Student: The target is an Actinomadura protein, RNA polymerase sigma factor 70 region 4 type 2 domain-containing protein.

Target sequence: MGKHTGSLAPGLPGERARPAVVARAFQTLPSAHREILTETVFRDRSVNEAAATLGVPVDVVKVRVYHALRALNTALSAPHPMM

Starting nanobody, numbered sequentially along its chain: AVQLQASGGGFVQPGGSLRLSCAASGFSLDLKDMGWFRQAPGKEREFVSAIGWYPDITYYADSVKGRFTISRDNSKNTVYLQMNSLRAEDTATYYCARILLLGPRPEDWGGGVDVWGQGTQVTVSS

Tutor: All structures and binding effects here are computed, not measured.

Student: Is predicted binding lower or higher after R98Y in the binder?

Tutor: Lower. Arg98, in the binder's CDR3 loop, forms a salt bridge with target Asp44. Tyrosine cannot supply that positive charge, and the variant has no reliable placement on the target. Arg98 stays.

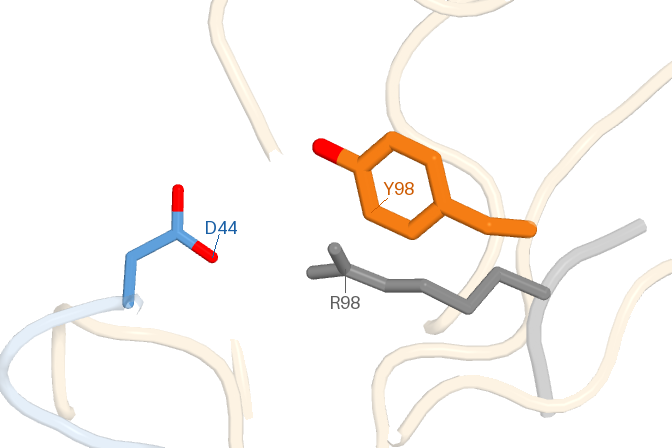
R98Y beside target Asp44, with the old side chain gray, the new one orange and the target blue. Only one of the repeated predictions is pictured each time, with dashes for its possible hydrogen bonds; the description keeps to bonds found in a majority of the models.

Student: Should D30T be considered a gain-of-binding variant?

Tutor: No, it is predicted to lose binding. Asp30 in CDR1 rests against target Ser46 and Val47 and hydrogen-bonds to the Val47 backbone. With threonine the docking becomes uncertain, perhaps because a carboxylate suits that backbone better than a short, branched alcohol.

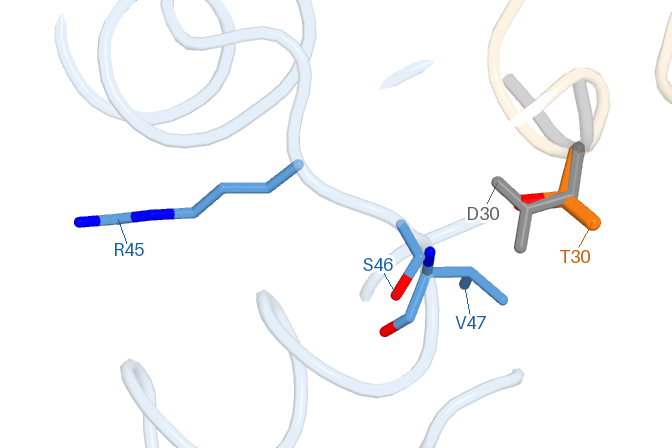
D30T laid onto the earlier pose, near target Arg45, Ser46 and Val47.

Student: Is the L100V variant predicted to be the better binder here?

Tutor: No, predicted worse. Leu100 in CDR3 lies against target Phe42, while the valine variant finds no dependable fit. Valine is also hydrophobic, but may be too short to reach this surface.

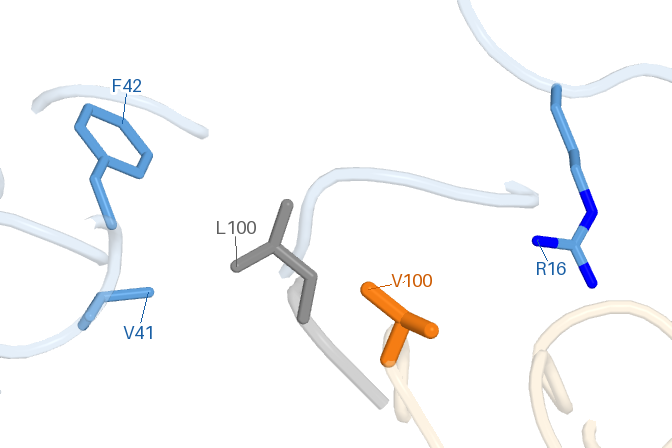
L100V with target Arg16, Val41 and Phe42.

Student: Is binding lower or higher after R98N?

Tutor: Lower, by prediction. Asparagine is short and neutral, so it cannot reproduce the salt bridge to target Asp44, and no convincing complex emerges.

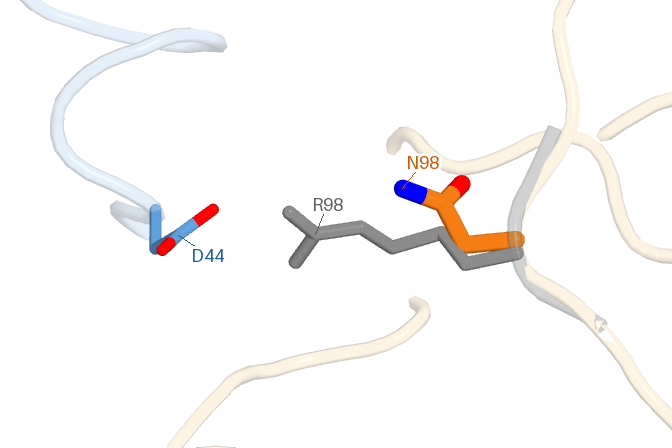
R98N laid onto the earlier pose, near target Asp44.

Student: Does R98H count as a gain of binding?

Tutor: No, it is a computed loss, again without a trustworthy placement. Histidine is shorter than arginine and mostly uncharged, so probably a poor partner for target Asp44. The starting sequence remains the best design so far.

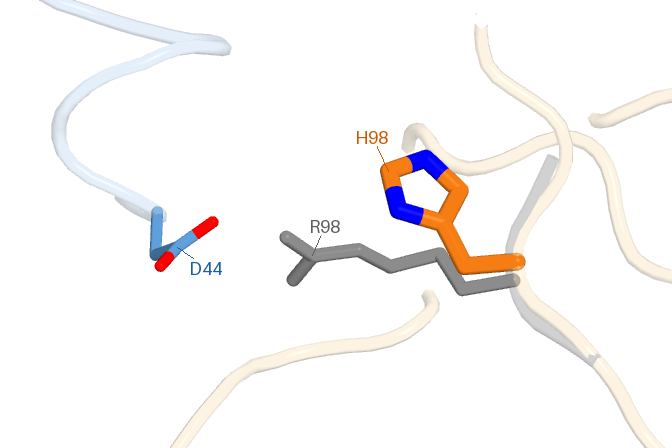
R98H laid onto the earlier pose, near target Asp44.

Student: Is P55E predicted to be the better binder?

Tutor: Yes, predicted far better, and it is carried forward. Pro55 in CDR2 only grazes target Tyr66, and Glu55 has no lasting contact. The binder shifts, however: Leu100 meets target Val22, Asp108 gains a backbone hydrogen bond with target Arg16, and Val113 pairs backbones with target Gly14. Removing proline may relax CDR2, but the local contacts don't explain the gain.

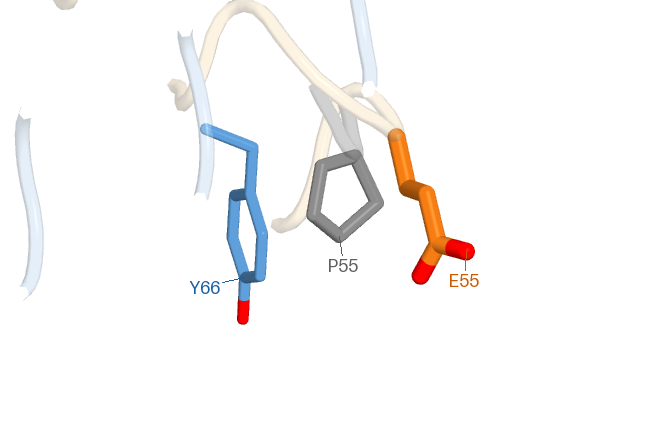
P55E with target Tyr66.

Student: On that design, is binding lower or higher after D33N?

Tutor: Predicted higher, so the best design so far now carries P55E and D33N. Neither residue at this CDR1 position holds on to the target, but other contacts rearrange. Binder Leu31 gains target Thr40, Lys32 moves its hydrogen bond from the backbone of target Val41 to that of Thr40, and Leu100 trades target Phe42 for Val41. The benefit seems indirect, possibly from removing a negative charge next to Lys32.

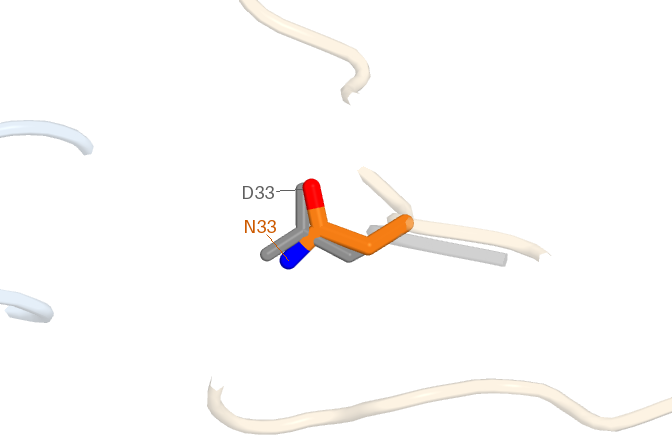
D33N, with no target residue close enough to be drawn.

Student: Should K32S be considered a gain-of-binding variant?

Tutor: No, predicted binding falls sharply. Lys32 in CDR1 both bonds to the backbone of target Thr40 and forms a salt bridge with target Asp44. Serine merely brushes target Leu12, with the binder docked differently. Lysine's reach and charge probably help set the orientation.

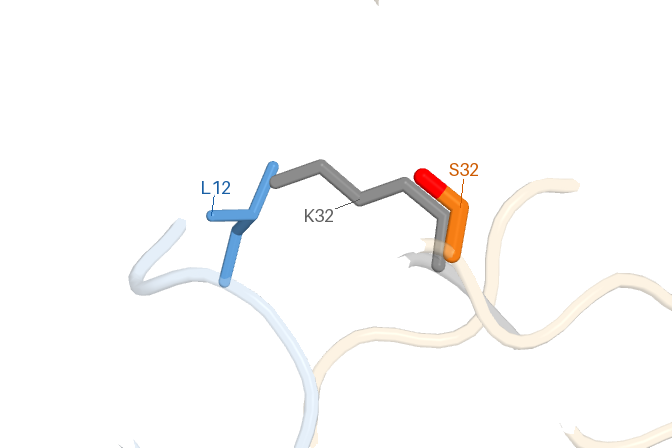
K32S near target Leu12, with the old binder laid onto the new pose.

Student: Is V113A predicted to bind better?

Tutor: No, predicted worse. Alanine keeps this CDR3 position's backbone hydrogen bond with target Gly14. Yet binder Lys32 slips back from target Thr40 to Val41, and binder Leu100 loses target Val41. Valine's bulk may support the loop's shape.

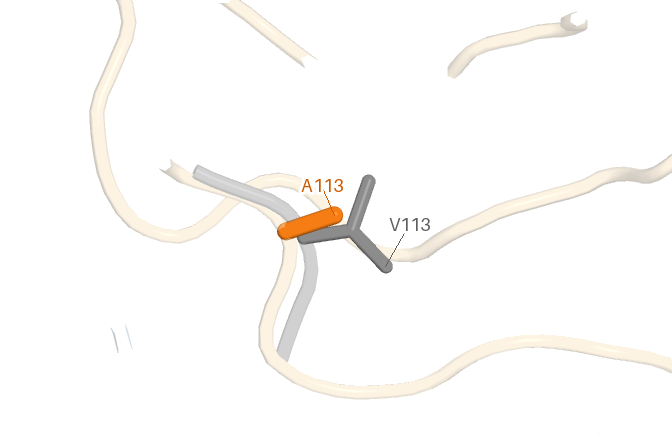
V113A, with no target residue near enough to be shown.

Student: With P55E and D33N in place, is binding lower or higher after R98N?

Tutor: Predicted much lower. The salt bridge to target Asp44 disappears, and Asn98 finds no stable partner. The binder shifts, and its Lys32, Leu100 and Gly111 lose their links to target Thr40, Val41 and Arg16, respectively. This suggests that Arg98 anchors more than its own contact.

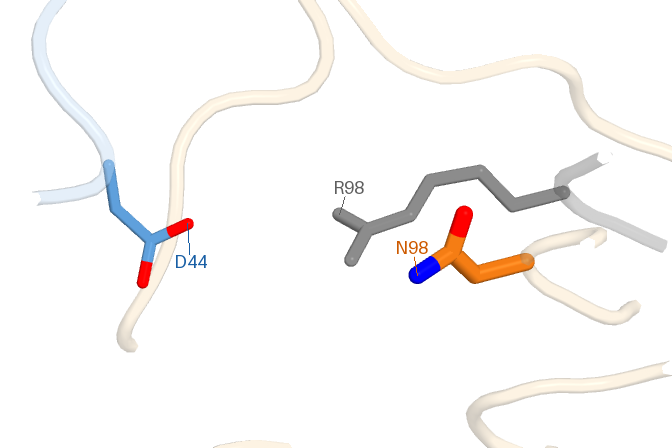
R98N with target Asp44.

Student: Is L100E a gain-of-binding variant?

Tutor: No, a large loss is predicted. Binder Leu100 sits against target Val22 and Val41, whereas glutamate lies against target Leu12 in another binding arrangement. Burying a charge against those valines is probably costly. Together with L100V, this points to a need for both hydrophobicity and length.

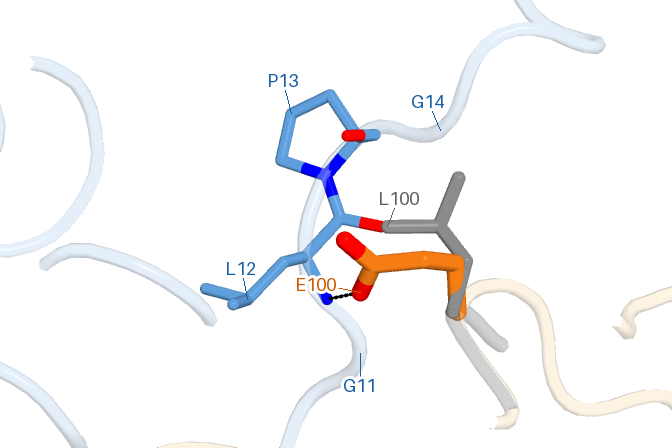
L100E near target Gly11, Leu12, Pro13 and Gly14, with the old binder laid onto the new pose.

Student: Is Y54F expected to be the better binder?

Tutor: No, predicted worse. Tyr54 in CDR2 leans on target Tyr66, and phenylalanine touches both that residue and target Lys62. Elsewhere, though, binder Leu31 and Lys32 lose target Thr40, with Lys32 returning to target Val41, and Leu100 loses its contact with that valine. The hydroxyl may help position the binder, though the contacts don't show how.

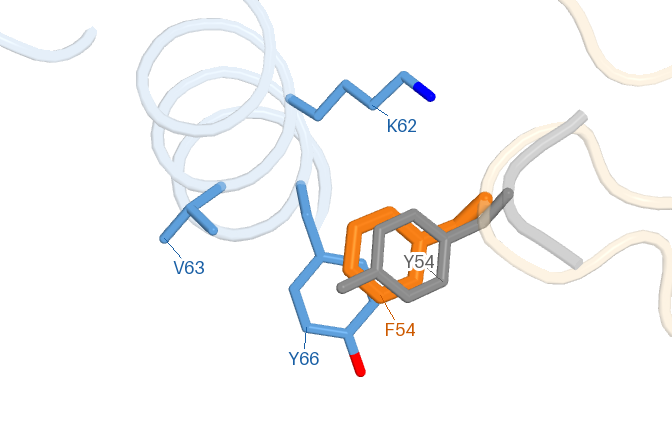
Y54F with target Lys62, Val63 and Tyr66.

Student: Is binding lower or higher after W109F?

Tutor: Higher in the prediction, and W109F joins P55E and D33N in the best design so far. Trp109 in CDR3 has no persistent target contact, and phenylalanine only skims target Arg16. The smaller ring may fit the loop more easily, but so light a touch hardly explains the gain.

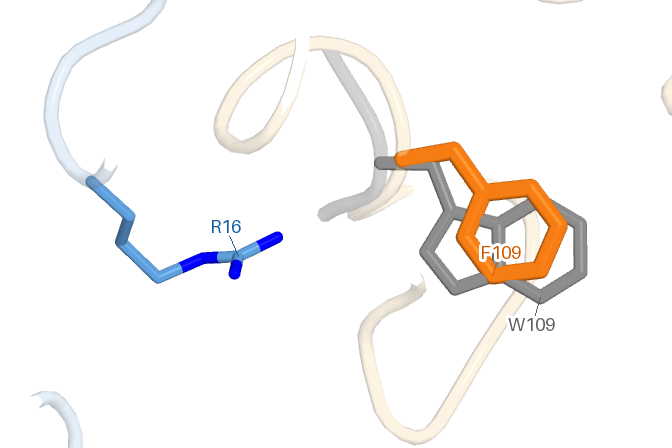
W109F with target Arg16.

Student: Should G103Y be considered a gain of binding?

Tutor: No, it is a large predicted loss. Gly103 in CDR3 lightly touches target Arg16, while tyrosine grazes target Asn73. The binder moves, Leu100 leaves target Val22, and Asp108 and Gly111 lose their backbone hydrogen bonds with target Arg16. The loop may need glycine's small size or flexibility here.

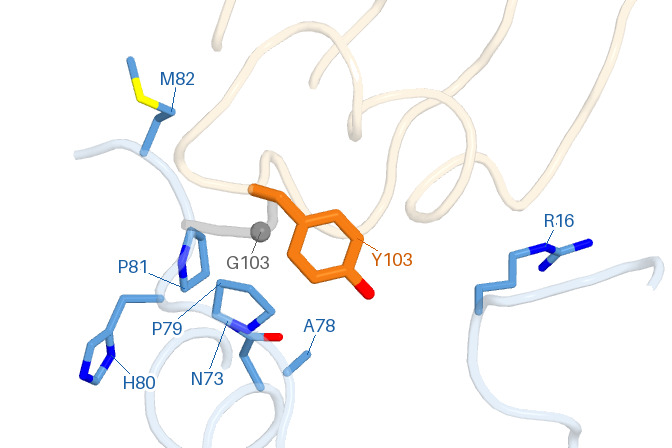
G103Y with target Arg16, Asn73 and Ala78 through Met82.

Student: Is the G111L variant predicted to be the better binder?

Tutor: No, predicted comparable, so Gly111 stays. This CDR3 glycine pairs its backbone with those of target Glu15, Arg16 and Ala17. Leucine keeps the bonds to Arg16 and Ala17 and adds packing against Arg16, but the Glu15 bond goes, as does binder Asp108's bond to Arg16. The gain and losses may cancel.

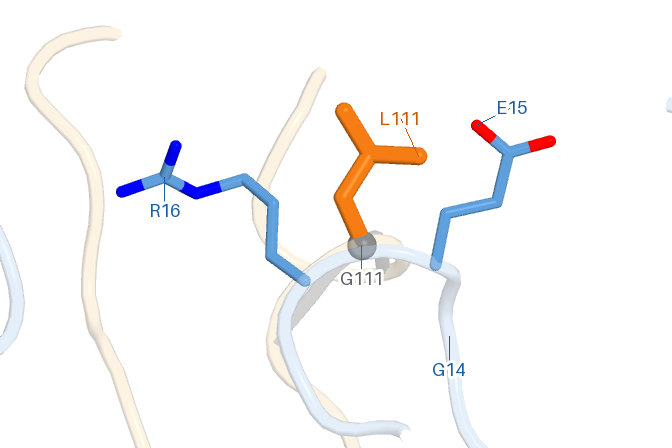
G111L with target Gly14, Glu15 and Arg16.

Student: Is binding lower or higher after G112I?

Tutor: Computed binding is lower. Gly112 in CDR3 just reaches target Arg16 and Ala17. Isoleucine presses against Arg16, but the binder shifts, its Asp108 and Gly111 lose their bonds to that arginine, and its Leu100 loses target Val22. Bulk here probably disturbs the backbone pairing.

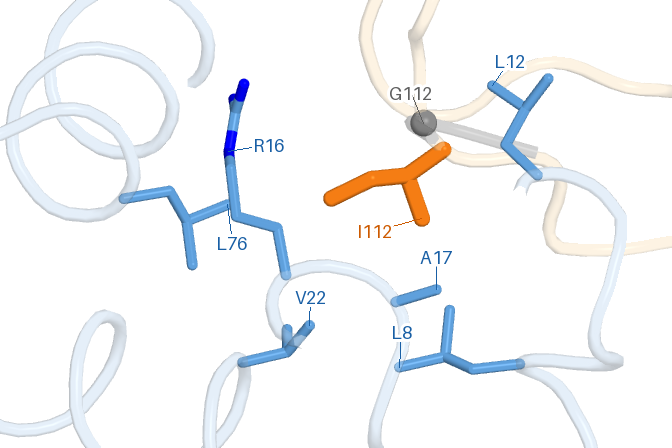
G112I with nearby target residues, including Leu12, Arg16, Ala17 and Val22.

Student: Does D30L gain binding?

Tutor: No, it is predicted to lose heavily, and the complex cannot be placed with confidence. Leucine's side chain cannot make binder Asp30's hydrogen bond to the target Val47 backbone. As with threonine, the missing carboxylate is the likely problem.

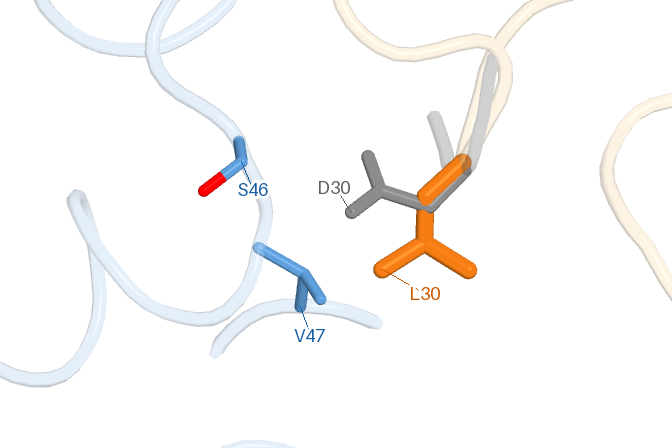
D30L laid onto the earlier pose, near target Ser46 and Val47.

Student: Is V113L predicted to be the better binder here?

Tutor: No, predicted far worse. The backbone bond to target Gly14 gives way to a faint contact with target Val41. In the shifted complex, framework Phe37 meets target Leu12, and binder Asp108 swaps its backbone bond with target Arg16 for a salt bridge. Binder Leu100 and Gly111 lose their links to target Val41 and Arg16, respectively. Since alanine also falls short, valine's size and shape seem to matter.

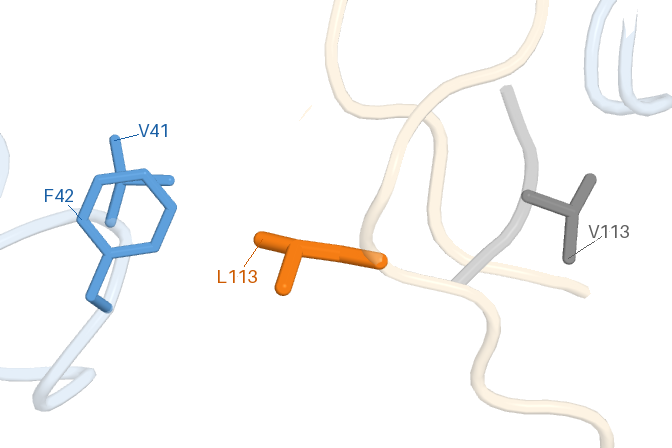
V113L near target Val41 and Phe42, with the old binder laid onto the new pose.

Student: Is binding lower or higher after V115T?

Tutor: Neither; it is predicted to be essentially the same, and Val115 stays. Neither side chain at this CDR3 position engages the target consistently, and their similar shapes may make the replacement easy to tolerate.

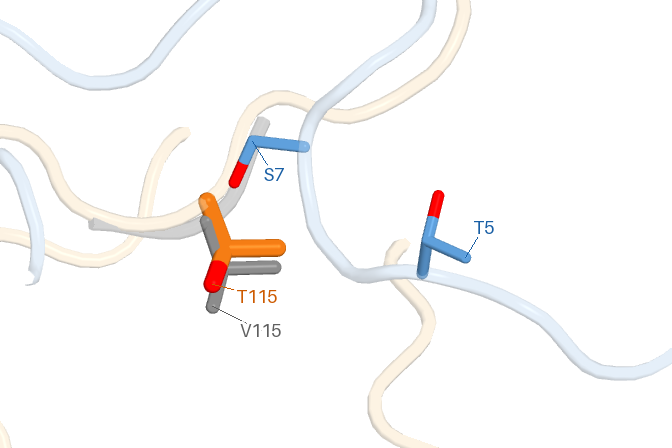
V115T with target Thr5 and Ser7.

Student: Which design ranks best overall?

Tutor: The one with P55E, D33N and W109F, predicted to bind far better than the start, with a confidently modelled interface.

Its sequence is: AVQLQASGGGFVQPGGSLRLSCAASGFSLDLKNMGWFRQAPGKEREFVSAIGWYEDITYYADSVKGRFTISRDNSKNTVYLQMNSLRAEDTATYYCARILLLGPRPEDFGGGVDVWGQGTQVTVSS

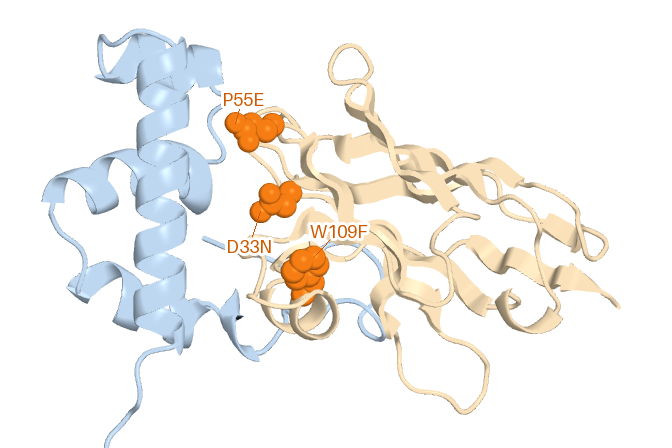
The whole final complex, with the target pale blue, the binder pale orange and the side chains changed by P55E, D33N and W109F as orange spheres.

Student: What does this target want from a binder?

Tutor: The predictions favor long, positive side chains at binder positions 32 and 98 for target Asp44, aspartate at 30 for the target Val47 backbone, and leucine at 100 for target Val22 and Val41. They also favor Gly111 and Val113 pairing backbones with target Gly14 through Ala17.

Binder Trp53 and Tyr54 cover the target helix around Lys62 and Tyr66, binder Leu101 and Leu102 meet it around Asn73, and framework Trp116 holds target Pro10 through Leu12. Of these, only position 54 is varied, and tyrosine is preferred. Glu55, Asn33 and Phe109 in the binder seem to help indirectly.

The predictions argue against removing the charges at 30, 32 and 98, shortening or charging Leu100, adding bulk at 103 or 112, and resizing Val113.